Q: The target is a DUF3805 domain-containing protein from Cyanobacteriota.

Target sequence: MAYWVKVFYERKEYVINFDRVNAFCYEKNGRVTFWLPDSAIPVVINPQNNLEDYQKILDYIEKVTGLEVENAYWVKILYERNEYVINLNCISSFCQEQNGRITFWLPDGTIPIVINPVNNPESYNKVLQFVQKTTGYSFS

Starting minibinder: MRLSELSEEDKEVFRKILGDTDKYSVKDPKSRELVEKAIRFLRRYGEETGDQYLLKVADKAAEYAFKSEEIFHYFLMVLRVAFRWIEDRQ

Folding the sequences together gives this model.
């Protein structure tokens, strides 16, 4: 059974299949953003004025990061001072640049994640491990 | 275009976008002006370099960034990522 959540956003009610949401972005100020499946519309929840829907997001993230399920590989990646929670299984490609950085695009195509192995080796290794474990390939 | 040769206006836009943006508000004319300047910079730079990602960011921000406080802050985040993308490619 898919994980359906009803949220109120921008004066509208949305019923969203969270199992089709592939990434969440947590800002230090408490706002969380996710993107509607297929449309790429950003949904920005501020807990100061919508704590109820914010908690629904936390509950889902806790569920999926605590479970190993087929076709899901959720990781937390620090990027540009935000914490991204990303299902790497939904990423279409990973590119190692000539300078050694790895770039991939969030599934909705709107945000490039660029991981520098020098200043973010932990996130870099998570991506390397995913690629090797899932595809058998490695980057040099 | 070289980032080391930016105008003083463009340098200030870079500094503000890459800095603390939590204090800005769509209701504040100076905050809106900052975002408008950032959009224009991305348009110029994207056209000059042929960077379709930056042109897409500029177009979306121009269309949506000013519609609400929450979308405004989302686009401040998107702009920061775009400006960092430019720095990383120098």
């Amino acid at each position: 059974m898919a994980y359906w959540v009803k949220v109120f956003y921008e004066r509208k009610e949305y019923v969203i299949n969270f199992d089709r949401v592939n990434a969440f972005c947590y800002e230090k100020n408490g706002r969380v953003t996710f993107w509607l499946p297929d449309s790429a519309i950003p949904v920005v929840i501020n807990p100061q004025n919508n704590l109820e829907d914010y908690q629904k997001i936390l509950d889902y993230i806790e569920k999926v990061t605590g479970l190993e399920v087929e076709n899901a590989y959720w990781v937390k990646i620090l990027y540009e001072r935000n914490e991204y929670v990303i299902n790497l299984n939904c990423i279409s490609s990973f590119c190692q640049e000539q300078n050694g950085r790895i770039t991939f695009w969030l599934p909705d195509g709107t945000i490039p994640i660029v991981i520098n192995p020098v200043n973010n080796p932990e996130s870099y290794n998570k991506v390397l491990q995913f690629v090797q474990k899932t595809t058998g390939y490695s980057f040099s | 275009m070289r980032l080391s040769e930016l105008s003083e206006e463009d340098k200030e836009v870079f500094r503000k976008i890459l800095g603390d943006t939590d204090k800005y508000s769509v209701k504040d004319p100076k905050s809106r002006e900052l975002v408008e300047k950032a959009i224009r910079f991305l348009r110029r730079y994207g056209e000059e370099t042929g960077d379709q990602y930056l042109l897409k960011v500029a177009d979306k921000a121009a269309e949506y960034a000013f519609k609400s406080e929450e979308i405004f802050h989302y686009f401040l985040m998107v702009l920061r990522v775009a400006f960092r993308w430019i720095e990383d490619r120098q």

A: All structures and binding effects here are computed predictions, not measurements.

Q: How is the thermodynamic favourability of binding affected by E70D in the binder?

A: It is predicted to go up. On helix 4, the shorter aspartate keeps the contact with target V44 and the hydrogen bond to target N46, and adds a salt bridge to target R31. That charge pair probably outweighs the hydrogen bonds lost by binder D22 and S68. This design becomes the running best.

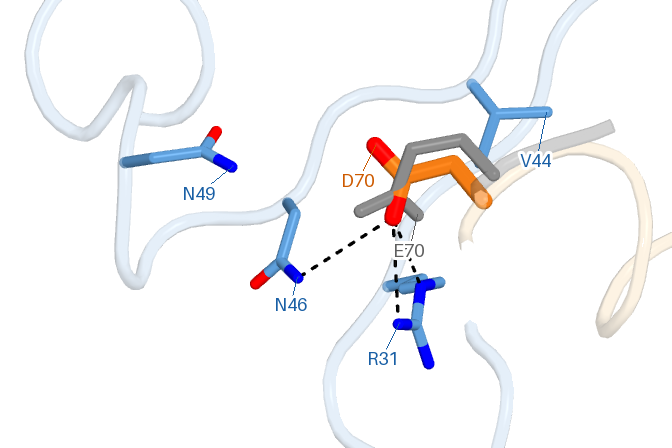
E70D near target R31, V44 and N46, with the old side chain gray, the new one orange and target residues blue. These views use one predicted model apiece and draw its polar contacts as dashes; a bond that most other predictions lack is treated as absent in the text.

Q: How does A62E/W85Y change affinity for the target?

A: It probably lowers it, by the prediction. Binder position 62, on helix 3, has no lasting target contact either way. On helix 4, W85 lies against target W105, P112 and V114, and tyrosine holds none of them. That loss is the likelier cause, though this design cannot separate the substitutions. Neither is kept.

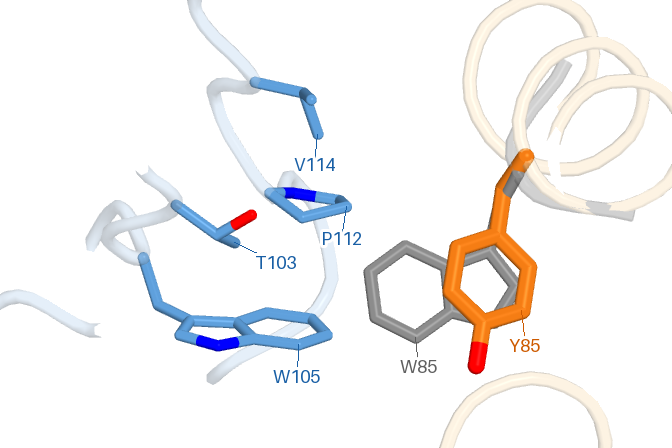
W85Y with target T103, W105, P112 and V114.

Q: Assess whether L18R damages binding to the target.

A: It doesn't; predicted binding improves. The helix 1 leucine only grazes target R81, whereas arginine makes a backbone hydrogen bond with it and a salt bridge with target E80. A long, positive side chain seems to suit this acidic loop residue. L18R joins E70D in the running best.

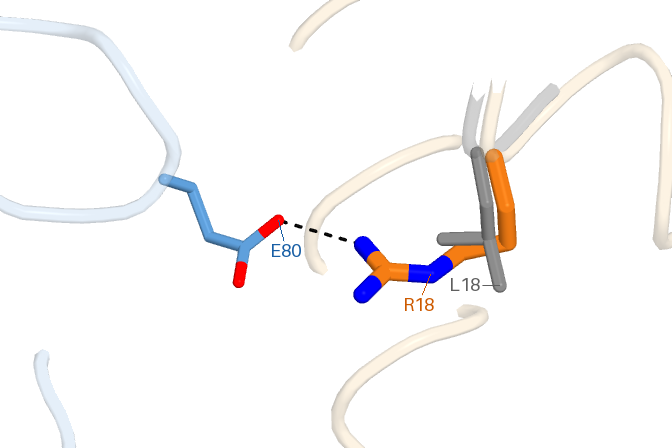
L18R beside target E80.

Q: Is binding gained or reduced with W85Y alone?

A: Reduced, in the prediction. Tyrosine merely brushes target P112, where tryptophan spans target W105, P112 and V114. The smaller ring apparently cannot cover this hydrophobic patch, so W85 stays.

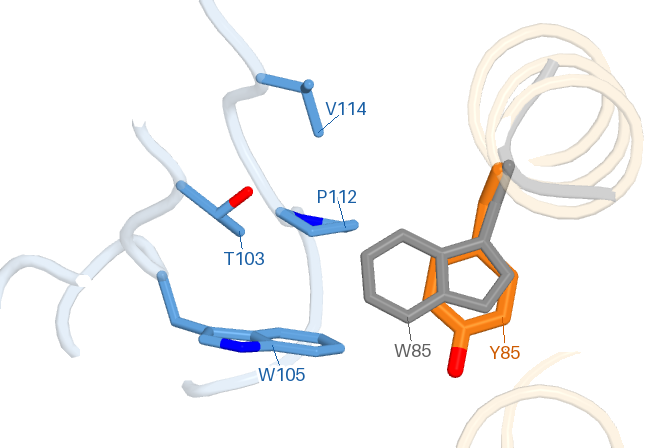
W85Y beside target W105, P112 and V114.

Q: Any binding penalty from W85F?

A: Yes, a predicted penalty. Phenylalanine rests on target P112 but misses W105 and V114. Since single rings fall short with or without a hydroxyl, the breadth of tryptophan's double ring is probably what matters. W85 is retained.

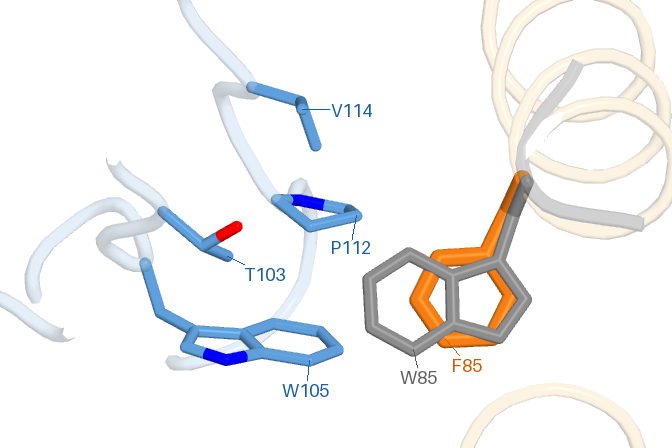
W85F with target T103, W105, P112 and V114.

Q: What does Y53D do to the thermodynamic favourability of binding?

A: It is predicted to go down sharply. Y53, on binder helix 3, sits against target W105 and P112, while aspartate reaches only W105. Binder R18 and K56 also lose hydrogen bonds to the target. A small, charged group is probably a poor match for this nonpolar surface, and it is dropped.

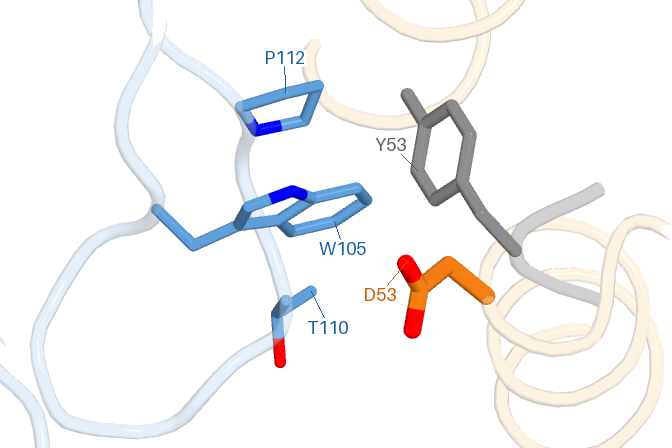
Y53D with target W105, T110 and P112.

Q: How does Y53I change affinity for the target?

A: It is expected to lower it greatly. Isoleucine also keeps target W105 and loses P112. Being hydrophobic is apparently not enough, and both replacements suggest that the aromatic ring's reach and flat shape are needed. Y53 stays.

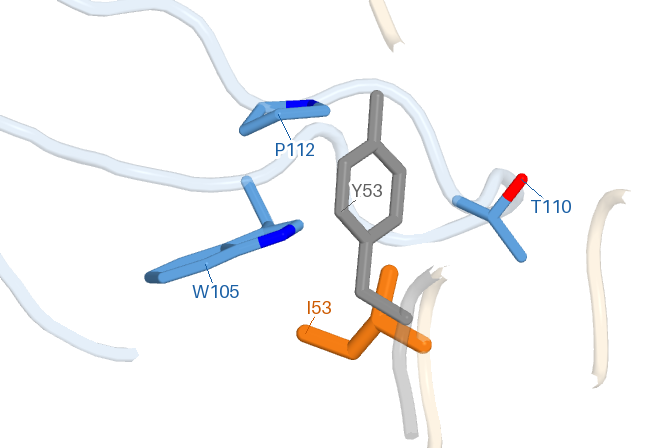
Y53I beside target W105, T110 and P112.

Q: Assess whether K67T damages binding.

A: It doesn't; modelled binding is stable. This loop lysine only skims target I41, and threonine has no persistent contact, so there seems little to lose. The running best keeps K67.

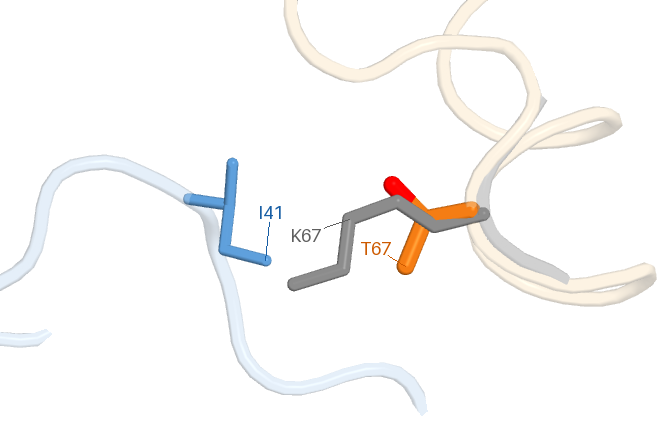
K67T near target I41.

Q: Is binding gained or reduced with M77K?

A: Reduced, as computed. The helix 4 methionine touches target C25, E27 and N82. Lysine keeps the first two and forms a salt bridge with E27, but binder R18 and K56 lose hydrogen bonds, and binder W85 parts from target V114. The new charge pair may not repay those losses and the cost of drawing lysine out of water. M77 stays.

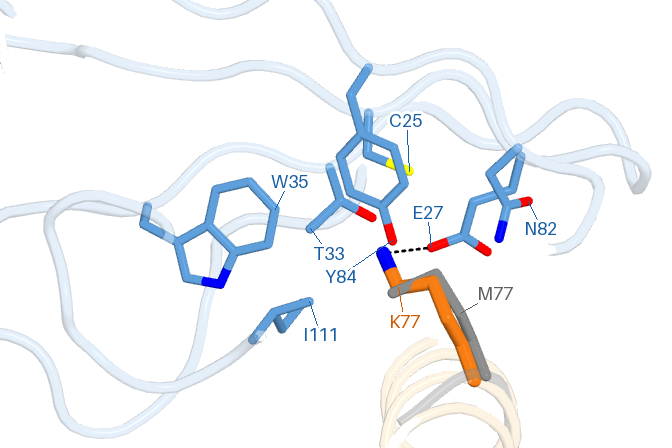
M77K among target C25, E27, N82 and their neighbours.

Q: Any binding penalty from D22L?

A: None is predicted, and no bonus either. In the running best, this loop aspartate is only just in contact with target K28 and N29. Leucine settles against N29, but a nonpolar group probably gains little from that polar partner. It is not carried forward.

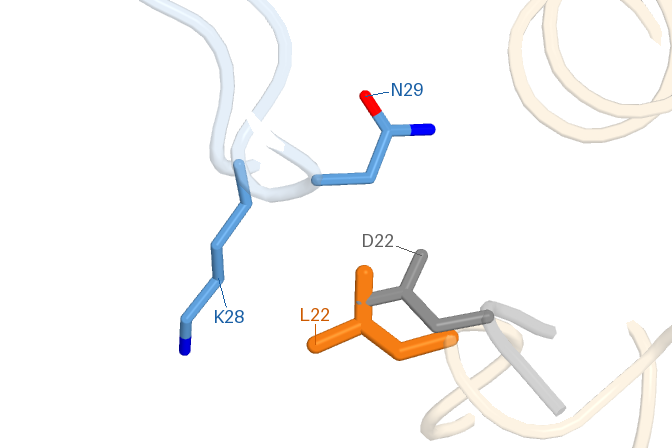
D22L with target K28 and N29.

Q: How is the thermodynamic favourability of binding affected by Y74N?

A: It goes down in the prediction. Y74, on binder helix 4, nestles against target T33, W35 and P42 and hydrogen-bonds to W35. Asparagine hydrogen-bonds to target T33 and touches P42 and V44, but loses W35, and nearby binder M77 loses its packing too. The large ring seems to support this whole region, so it stays.

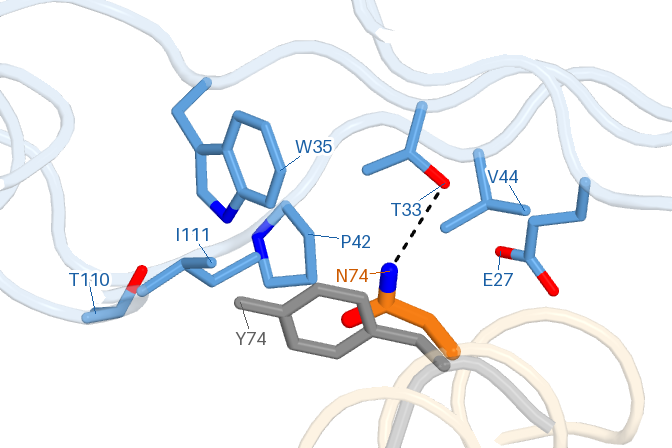
Y74N among target T33, W35, P42 and V44.

Q: How does Y64R change affinity for the target?

A: It is predicted to raise it. This helix 3 position trades packing against target A40 and I41 for a salt bridge with target E10, which is plausibly worth more. Binder Y53, K56 and V57 also come to rest on target T110, while binder V78 leaves it. Y64R joins E70D and L18R in the running best.

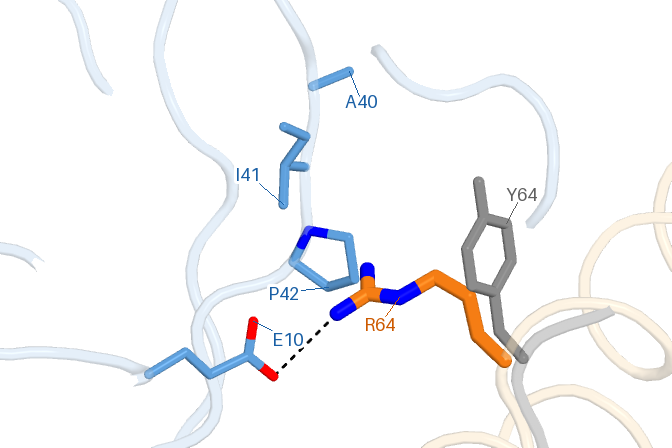
Y64R with target E10, A40, I41 and P42.

Q: Assess whether K16E damages binding to the target.

A: It doesn't; predicted binding holds steady. Neither side chain at this helix 1 position has a lasting contact with the target, which probably explains why reversing the charge matters so little. K16 stays.

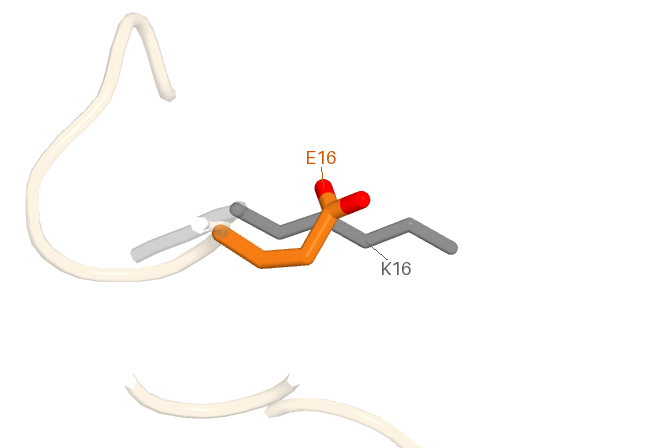
K16E, with no target residue close enough to draw.

Q: Is binding gained or reduced with M77V?

A: Neither; computed binding is about the same. Valine keeps target E27 and gives up C25 and N82, so those contacts look dispensable. Set beside the lysine result, this suggests the position accepts a smaller nonpolar group more readily than a positive charge. The running best keeps methionine.

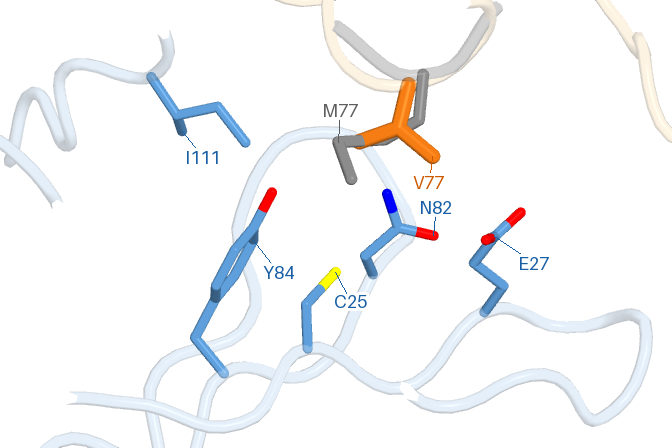
M77V with target C25, E27, N82, Y84 and I111.

Q: Any binding penalty from R84E?

A: Yes, the prediction shows a penalty. R84, on binder helix 4, forms a salt bridge with target E80. Glutamate still touches E80 but sets negative against negative, presumably turning attraction into repulsion. R84 is retained.

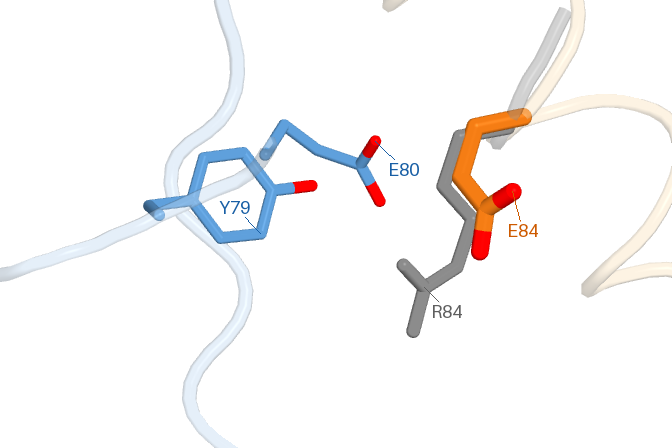
R84E beside target Y79 and E80.

Q: How does G19A affect the thermodynamic favourability of binding?

A: It is essentially unaffected, as modelled. Both residues at this binder loop position make a backbone hydrogen bond with target R81, and the extra methyl group appears neither to help nor to obstruct. G19 stays.

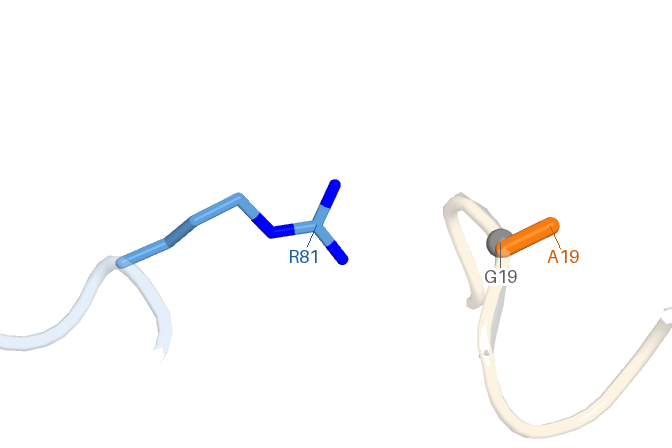
G19A near target R81.

Q: How does R64Y/E69I change affinity for the target?

A: It is expected to lower it. Tyrosine returns to target A40 and I41 at the expense of the salt bridge with target E10. Binder position 69, on helix 4, only grazes target R31 either way. Given the earlier Y64R result, the lost salt bridge is the likely cause, although E69I is not tested alone. Both are dropped.

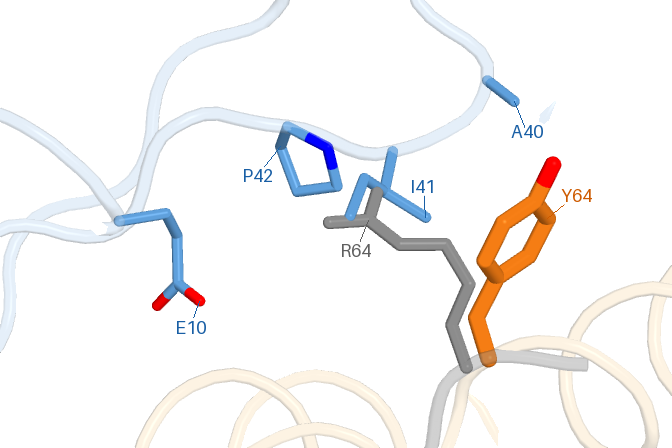
R64Y with target E10, A40, I41 and P42.

Q: Any binding penalty from E69R/D88Q?

A: None; it's a predicted bonus. Binder position 69 still has only a glancing contact with target R31. Further along helix 4, Q88 replaces the aspartate's salt bridge to target R101 with a backbone hydrogen bond to that residue, a hydrogen bond to target Y79 and packing against target V114. These broader contacts may explain the gain, but neither substitution is isolated. Both enter the running best.

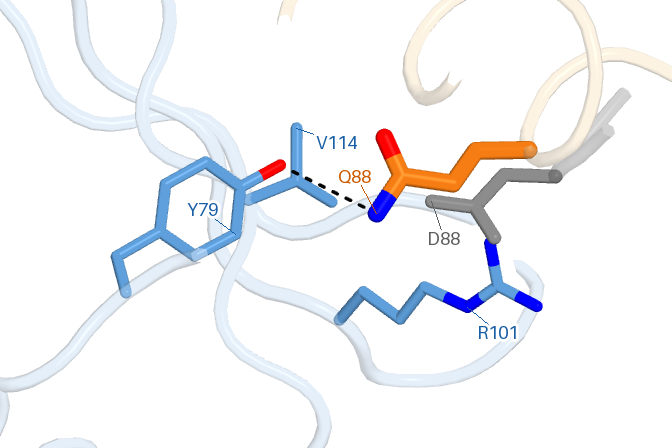
D88Q with target Y79, R101 and V114.

Q: Which design is best overall?

A: The one carrying L18R/Y64R/E69R/E70D/D88Q. It is predicted to bind far better than the start, and its interface is modelled with confidence.

Its sequence: MRLSELSEEDKEVFRKIRGDTDKYSVKDPKSRELVEKAIRFLRRYGEETGDQYLLKVADKAAERAFKSRDIFHYFLMVLRVAFRWIEQRQ

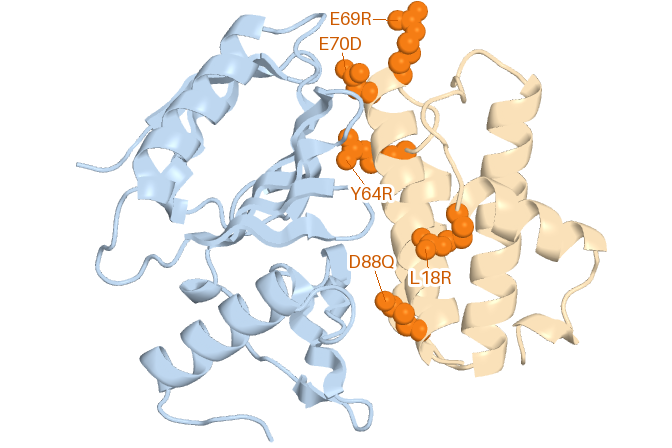
The final complex, with the target pale blue, the binder pale orange and side chains that differ from the start as orange spheres.

Q: What does this target want from a binder?

A: The predictions favour large aromatics on the target's strands: binder Y53 and W85 over target W105 and P112, and binder Y74 against target T33, W35 and P42.

Around these, they favour complementary charges: binder R18 and R84 for target E80, binder R64 for target E10, and the short acid D70 for target R31. A neutral, hydrogen-bonding glutamine at binder position 88 is favoured too, at least together with R69. Binder position 77 accepts either methionine or valine, and positions 16, 19, 22 and 67 tolerate the substitutions tried.

They argue against shrinking the aromatics, especially Y53, placing lysine at binder position 77, or facing target E80 with another acid.